Changes to a minibinder against a bifunctional enoyl-CoA hydratase/phosphate acetyltransferase

The target is a bifunctional enoyl-CoA hydratase/phosphate acetyltransferase from Nitrososphaerota, and the sequence used may be a single domain of it.

Target sequence: MKFEEFMIGQVFKSRICIDKDDFNKYLSFARTKNILHENPELALKEGIKSNTLLPGRAIIARAEGEMTRLDIFSNSIMLLYGMDGDPVWNNRHTRFIDEVYAGEELEVEYTISDKKGEENSEKYGILSIDFKINRLRDNKVVIISRRNLYRIKK

The binder is a helical minibinder of 78 residues.

Starting sequence: MEEEIRKMIEELEPAYEELKEKLRSGELTVREAQAEMDDAIEKYLLSLGYRYSDKKYDKYFNALVAYFDAKFEEVARQ

Modelled complex:
Amino acid sequence: MKFEEFMIGQVFKSRICIDKDDFNKYLSFARTKNILHENPELALKEGIKSNTLLPGRAIIARAEGEMTRLDIFSNSIMLLYGMDGDPVWNNRHTRFIDEVYAGEELEVEYTISDKKGEENSEKYGILSIDFKINRLRDNKVVIISRRNLYRIKK
Amino acid sequence: MEEEIRKMIEELEPAYEELKEKLRSGELTVREAQAEMDDAIEKYLLSLGYRYSDKKYDKYFNALVAYFDAKFEEVARQ
């Protein structure tokens, strides 16, 4: 789908589940070292229920990857890192609401929250996409990430 | 505190009070109440005609969120 075919308010969904193997691949790729992942007793002492606690960034990265696999994006020329925009890292647009552990089933709801033409580019527009991530076990929202920006070919 | 932001806080008070009661009752955690208040703040700013690309949107959103986050933390300590 080309930029002009997307509509503000469109909603899409995907399912994600990051199992233990996926989590280990993420830690290896990101070179994350945290003693809590290696020591369940230490995690428990810190009030973390299991050493399989997923990093919120890993969940957001998987949600972004699953978005690109939706049919609506399959023929789009998209720059996934359209991070042009808000340079402010106070992150009031992102919240980590509850803990998610490896193996938990999640649903991501993507909403096109805004569209704008990119200045100095007739080839691309900018979509703002909000992610709302729900845990299916109890239907609770666990992550909100607003205003993820993507350049989409016109 | 800017006068515009104080007026916005007053307009958002009913939404805050509703969520405060849910926090006190245990229906919501602090983080859940804060997240729901973000939705109310967003809807309010959009209803005034601000757009996400407006620098004033970010200014007001961040200020209002910081204010109500602190209010919910106070309630949780009680």
């Amino acid at each position: 789908m080309k930029f002009e075919e997307f509509m503000i308010g469109q909603v899409f969904k995907s399912r994600i589940c990051i199992d233990k193997d996926d989590f280990n691949k993420y830690l290896s790729f990101a070179r994350t070292k945290n003693i809590l992942h290696e020591n369940p007793e230490l995690a428990l002492k810190e009030g973390i229920k299991s050493n399989t606690l997923l990093p919120g960034r890993a969940i957001i990265a998987r949600a972004e990857g699953e978005m690109t696999r939706l049919d609506i994006f399959s023929n789009s020329i998209m720059l996934l890192y359209g991070m042009d925009g808000d340079p402010v890292w106070n992150n009031r647009h992102t919240r980590f609401i509850d803990e998610v552990y490896a193996g938990e089933e999640l649903e991501v709801e993507y909403t096109i929250s805004d569209k704008k033409g990119e200045e100095n580019s007739e080839k691309y527009g900018i979509l703002s996409i909000d992610f709302k991530i729900n845990r299916l076990r109890d239907n609770k929202v666990v992550i909100i990430s607003r205003r993820n920006l993507y350049r989409i070919k016109k | 505190m800017e006068e515009e932001i104080r007026k916005m806080i007053e307009e958002l008070e009913p939404a805050y009070e509703e969520l405060k009661e849910k926090l006190r009752s245990g229906e919501l955690t602090v983080r859940e109440a804060q997240a729901e208040m973000d939705d109310a703040i967003e809807k309010y700013l959009l209803s005034l005609g601000y757009r996400y690309s407006d620098k004033k949107y970010d200014k007001y959103f961040n200020a209002l969120v910081a204010y109500f986050d602190a209010k919910f933390e106070e309630v949780a300590r009680q």

The target site spans strands and loops. The strands supply Arg95, Ser113 to Lys116, Ile126, Ser128, Lys140 and Arg146, while the loops supply Arg92, His93, Ile97, Glu99 and Arg147. The binder meets this highly charged surface with its second and third helices and the loop between them.

Nothing here was tested at the bench, and all structures and outcomes come from computation. Each design is compared with the parent sequence, the best found up to that point.

1. The first design combines R31V, D38N and F61Y. Binder Arg31 lies against target Ile97, hydrogen-bonds to the backbone of Phe96 and Ile97, and forms a salt bridge with Glu99. Binder Asp38 pairs with target Arg95 and Arg146, and binder Phe61 rests on target His93. The design ranks far lower and is dropped. No reliable binding pose emerges. Removing two charges that had partners on the target is a plausible cause, but the changes cannot be separated.

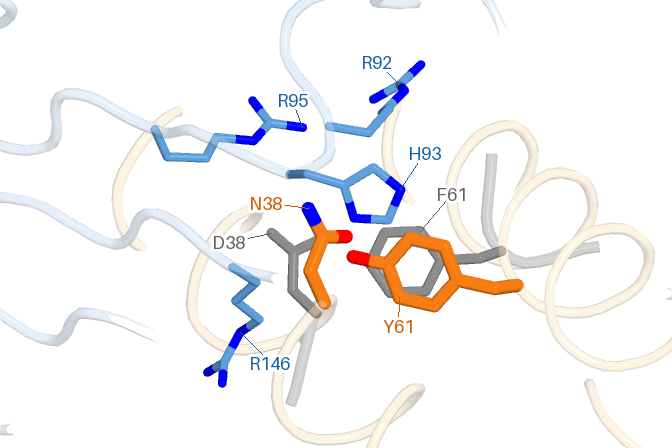
F61Y and D38N near target Arg92, His93, Arg95 and Arg146, with old side chains in gray, new ones in orange and target residues in blue. Dashes in these pictures mark polar contacts in a single prediction; the text goes by what most predictions agree on, which may be fewer bonds.

2. R31Y and E32T replace two neighbors on helix 2, the arginine that reaches target Ile97 and Glu99 and a glutamate that pairs with target Lys140. This is a poorer predicted binder, and the parent sequence stays. Its placement on the target is again uncertain. Neither tyrosine nor threonine can form a salt bridge, which may leave this end of the helix less well anchored.

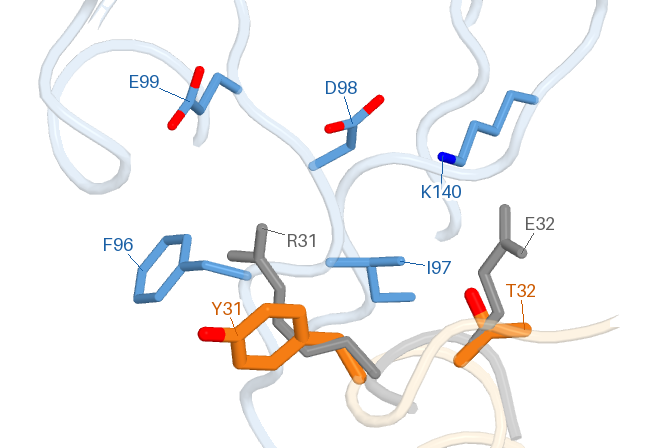
R31Y and E32T beside target Phe96, Ile97, Glu99 and Lys140.

3. S53L changes a loop serine that only grazes target Asp114 and Lys116. The ranking is essentially unchanged, so the change is not kept. Leucine contacts target Trp89, Asp114, Lys115, Lys116 and Leu149, and its backbone hydrogen-bonds to Asp114. The binder also shifts on the target, which may offset the benefit of the added packing.

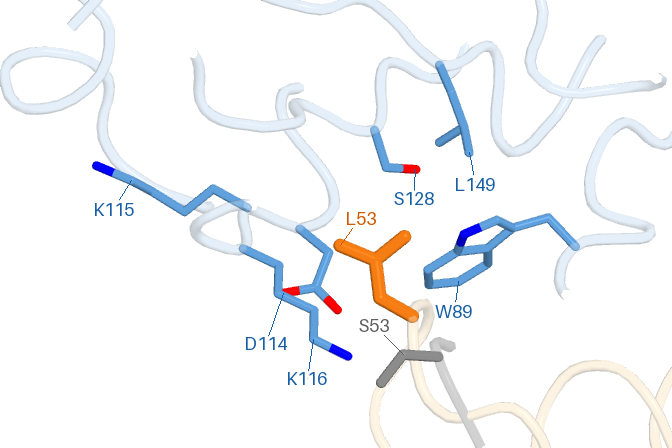
S53L with target Trp89, Asp114, Lys115, Lys116 and Leu149.

4. F61W, N62D and E74A all fall on helix 3. Binder Phe61 lies on target His93, binder Asn62 brushes target Asn90, Arg92 and His93, and binder Glu74 has no lasting contact. Together the changes are predicted to stabilize the complex, and all three enter the parent sequence. Trp61 stays against His93, while Asp62 and Ala74 make no consistent contact. A larger ring, or an acid near the target's arginines, could help, but the contacts do not show which change matters.

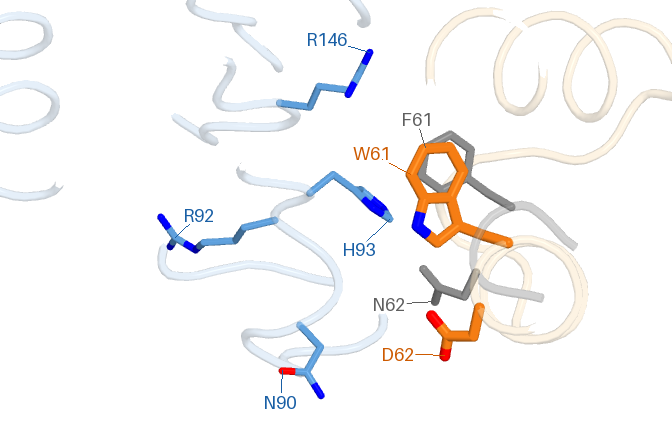
F61W and N62D near target Asn90, Arg92, His93 and Arg146.

5. Y52P replaces a loop tyrosine that lies against target Asp114 and Arg147 and makes a backbone hydrogen bond to Arg147. The design ranks higher and becomes the parent sequence. Proline itself touches only Asp114, but binder Ser53 now hydrogen-bonds to that residue through both backbone and side chain. Proline restricts backbone rotation, so it may hold the loop in a shape that suits the target strand.

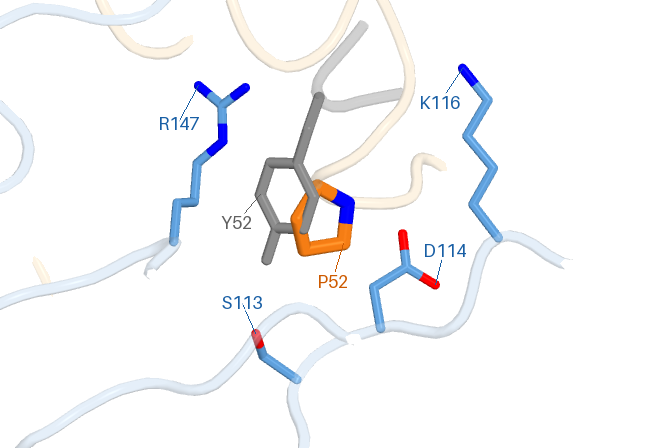
Y52P beside target Ser113, Asp114, Lys116 and Arg147.

6. S53L is now paired with D58E. Binder Ser53 holds the new hydrogen bonds to target Asp114, and binder Asp58, on helix 3, forms a salt bridge with target Arg147. The result is a better predicted binder, and both changes are carried forward. Leu53 keeps the backbone bond and packs against target Asp114, Lys115 and Ser128. Binder Glu58 trades the salt bridge for a hydrogen bond to target His93, and binder Pro52 gains contact with target Ser113. Leucine may fit better beside proline than it did beside tyrosine, although this design cannot distinguish that from an effect of Glu58.

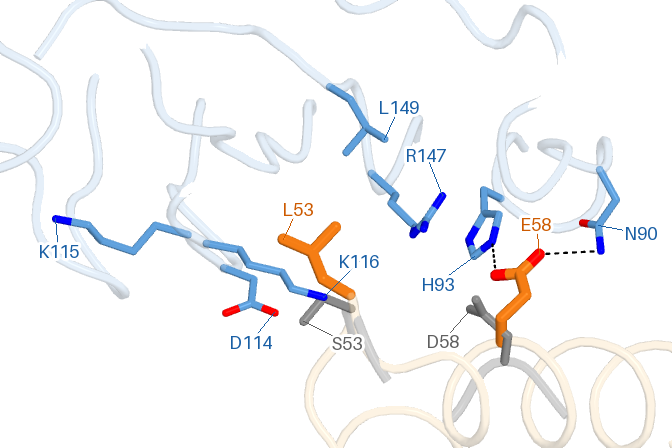
S53L and D58E with target His93, Asp114, Lys115, Lys116 and Arg147.

7. L53S reverts only the leucine, which lies across target Asp114, Lys115 and Ser128. The reversion ranks lower and is discarded. Serine hydrogen-bonds to Asp114 and touches target Lys116, and binder Glu58 pairs with target Arg147, but the packing on Lys115 and Ser128 is gone. This isolates a contribution from leucine in the present loop, where covering the strand seems to be worth more than a side-chain hydrogen bond.

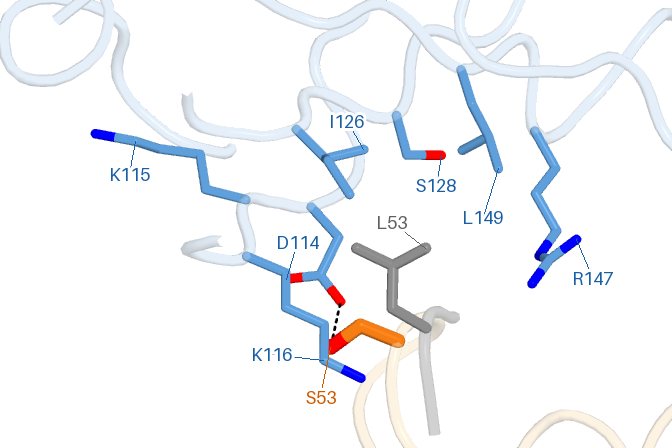
L53S among target Asp114, Lys115, Lys116, Ile126 and Ser128.

8. R51K alters a loop arginine that lies against target Asp114 and forms a salt bridge with it. The change is predicted to destabilize the complex and is not kept. Lysine still touches Asp114 but loses the salt bridge. Elsewhere, binder Glu58 pairs with target Arg147 and binder Ala66 meets target Arg92, without making up the deficit. Positive charge alone appears insufficient, perhaps because arginine's longer, broader end group reaches the carboxylate more easily.

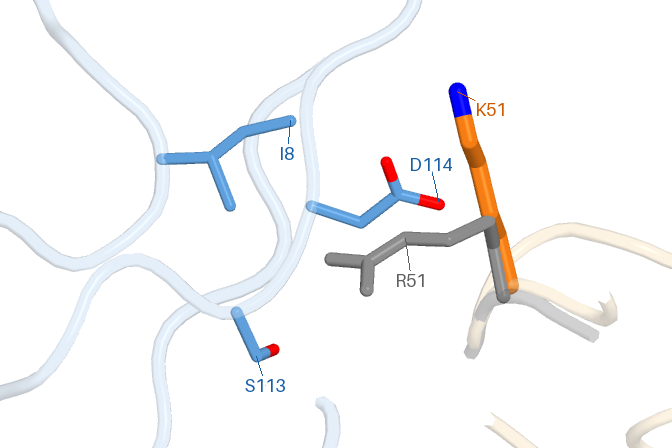
R51K near target Ile8, Ser113 and Asp114.

9. D38E lengthens the helix 2 acid that packs against target Arg95 and bridges it and Arg146. A poorer predicted binder results, so aspartate remains. Glutamate keeps the same contacts, and binder Glu58 again pairs with target Arg147, so the contacts do not explain the decline. One possibility is that the longer chain gives up more freedom to make the same salt bridges.

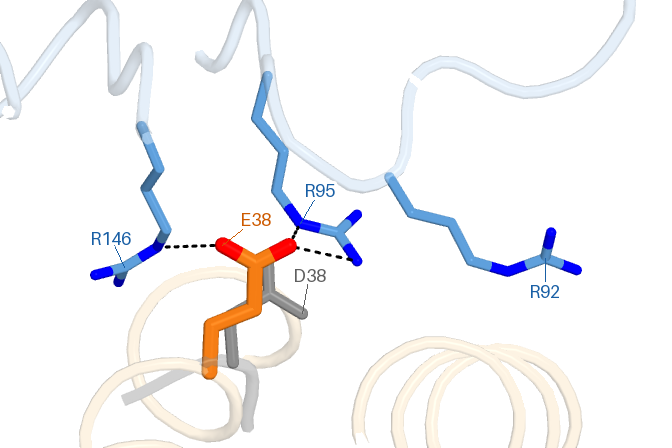
D38E with target Arg92, Arg95 and Arg146.

10. L53W puts a large aromatic ring in place of the leucine on target Asp114, Lys115 and Ser128. The design ranks far lower and is set aside. Tryptophan touches target Asp114, Lys116 and Leu149 but lacks the backbone bond to Asp114. Binder Pro52 moves from target Ser113 to Arg147. Farther away, binder Glu32 loses target Lys140, and binder Trp61 loses a hydrogen bond to the backbone of target Arg92. The ring is probably too bulky for the loop to seat properly, with effects across the interface.

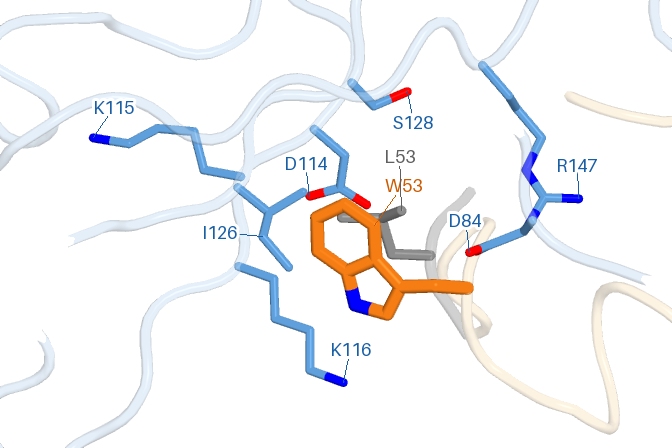
L53W beside target Asp114, Lys115, Lys116, Ile126 and Ser128.

11. R31K, P52K and L53S are made together. Binder Arg31 engages target Ile97 and Glu99. Binder Pro52 lies on target Ser113 and Asp114, with a backbone bond to Arg147, and binder Leu53 covers the adjoining stretch of strand. This is a much poorer predicted binder, and the parent sequence stands. It has no dependable pose. L53S is already unfavorable alone, and losing the proline and arginine may add to that cost.

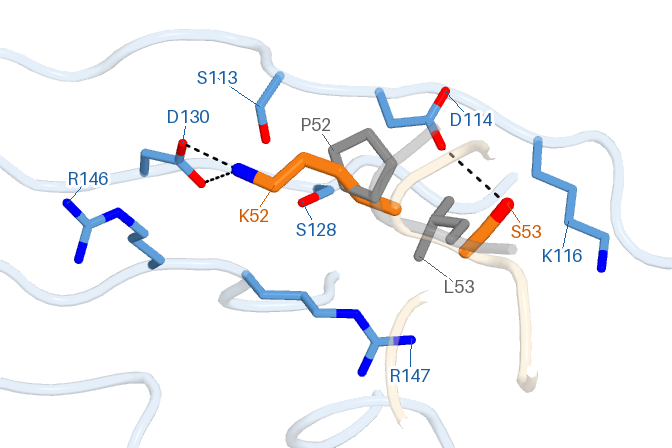
L53S and P52K near target Ser113, Asp114, Lys116, Ser128 and Arg147.

12. Q34M changes a helix 2 glutamine that makes only glancing contact with target Arg95. It ranks higher, and methionine joins the parent sequence. The new side chain is just as peripheral. Binder Leu53 now reaches target Ile126 and binder Glu58 pairs with target Arg147, while binder Asp38 stops packing against Arg95. No direct contact accounts for the gain, which may reflect a small adjustment in how the binder sits.

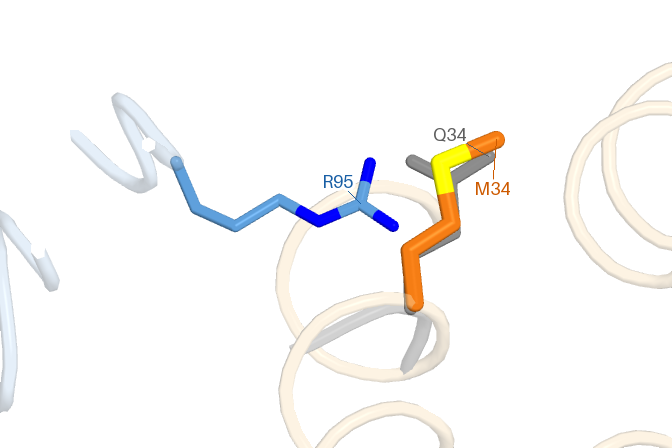
Q34M next to target Arg95.

13. M34I and L53D replace the methionine at the fringe of target Arg95 and the leucine that now spans target Asp114, Lys115, Lys116, Ile126 and Ser128. The pair is predicted to destabilize the complex greatly and is dropped. The binder cannot be placed with confidence. Aspartate would remove nonpolar packing and bring a negative charge close to Asp114, while branched isoleucine suits a helix less well than methionine. Either could contribute.

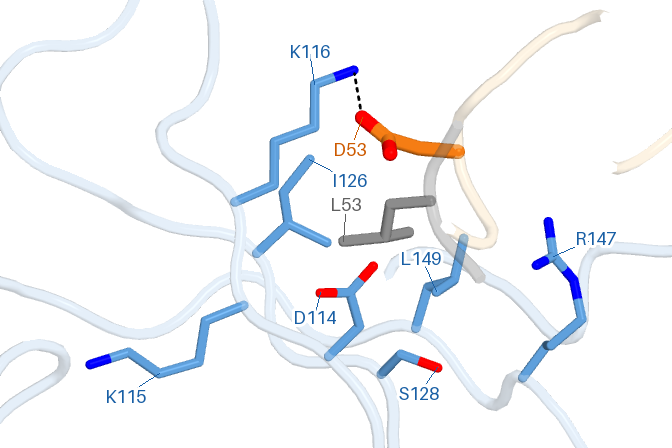
L53D among target Asp114, Lys115, Lys116, Ile126 and Ser128.

14. R31K and L53V shorten the arginine at target Ile97 and Glu99 and the leucine on the target's Asp114 strand, while preserving their general chemistry. The design falls far below the parent sequence, which is retained. Lys31 still touches Ile97 but loses the hydrogen bond and the salt bridge. Val53 keeps its backbone bond and its contacts with Asp114 and Lys116, yet misses Lys115, Ile126 and Ser128. Binder Arg51 and Pro52 also lose their contacts with target Ser113. Insufficient reach may matter at both positions, though neither change is tested alone.

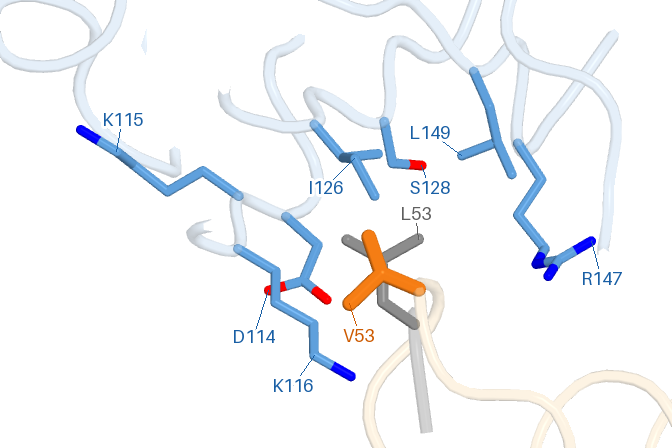
L53V with target Asp114, Lys115, Lys116, Ile126 and Ser128.

15. E32S and A35I change the helix 2 glutamate paired with target Lys140 and the alanine resting on target Ile97. The combination is a much poorer predicted binder and is not kept. Ser32 makes no lasting contact, whereas Ile35 touches both Ile97 and target Ile144. The added nonpolar contact may fail to repay the lost salt bridge, or isoleucine may crowd a close approach between helix and target.

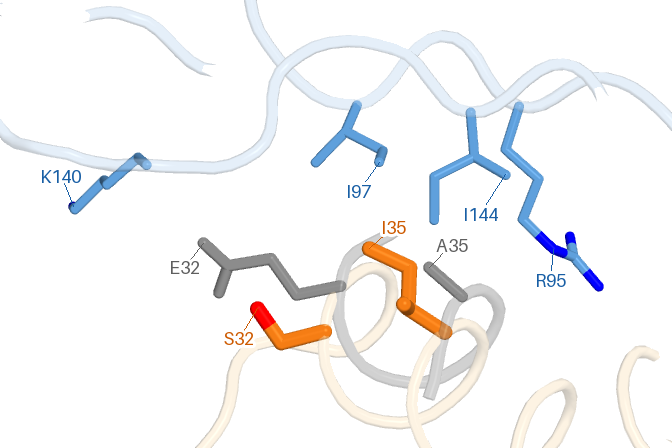
A35I and E32S near target Arg95, Ile97, Lys140 and Ile144.

16. A66W enlarges a helix 3 alanine that touches target Arg92. The ranking hardly moves, and alanine stays. Tryptophan also contacts Arg92 and finds no further partner. The position seems to have room for bulk but little to gain from it.

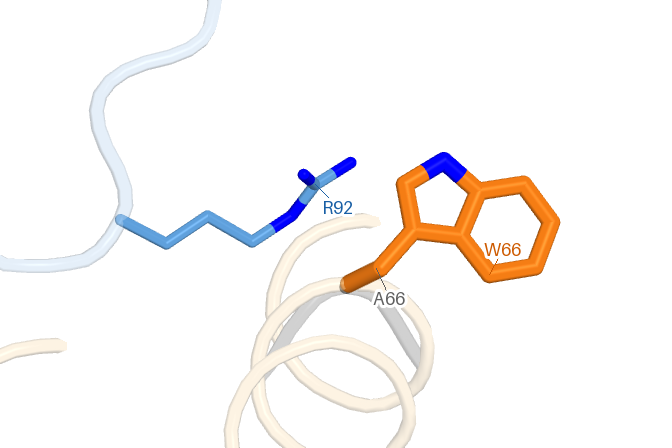
A66W beside target Arg92.

Design 12 is the best overall. It carries Q34M, Y52P, S53L, D58E, F61W, N62D and E74A, ranks far higher than the starting sequence, and has a confidently predicted interface.

Final sequence: MEEEIRKMIEELEPAYEELKEKLRSGELTVREAMAEMDDAIEKYLLSLGYRPLDKKYEKYWDALVAYFDAKFEAVARQ

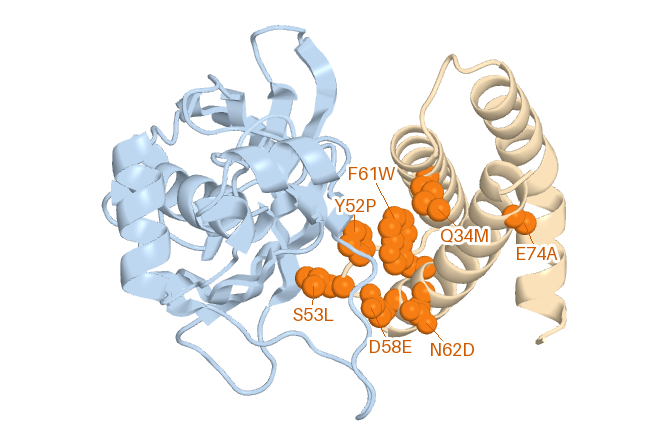
The final complex, with the target in pale blue, the binder in pale orange and side chains that differ from the start as orange spheres.

The predictions favor a binder that sets acids against the target's basic residues. On helix 2, Glu32 pairs with target Lys140, Asp38 with Arg95 and Arg146, and Asp39 and Glu42 with Arg146, although Glu42 also lies near the like charge of target Asp130. On helix 3, Glu58 pairs with target Arg147, Asp62 with Arg92 and Asp69 with Arg95. Binder Trp61 packs against target His93 and Arg146 and hydrogen-bonds to His93 and the Arg92 backbone, with binder Val65 and Ala66 resting on Arg92. The individual value of most of these residues is untested.

Facing target Glu99 and Asp114, the predictions favor arginine at binder positions 31 and 51, with the cleaner evidence at 51. In the loop they favor proline at 52 followed by leucine at 53, which covers the target strands while keeping a backbone bond to Asp114. Methionine is preferred to glutamine at 34, for reasons that remain unclear.

The single changes to avoid in the improved binder are serine or tryptophan at 53, lysine at 51 and glutamate at 38. Replacing Arg31 or Glu32, enlarging Ala35, or placing valine or aspartate at 53 also appears unfavorable, but only as part of combined changes. Across this site, side-chain length and shape seem to matter alongside charge, and more contact does not by itself improve predicted binding.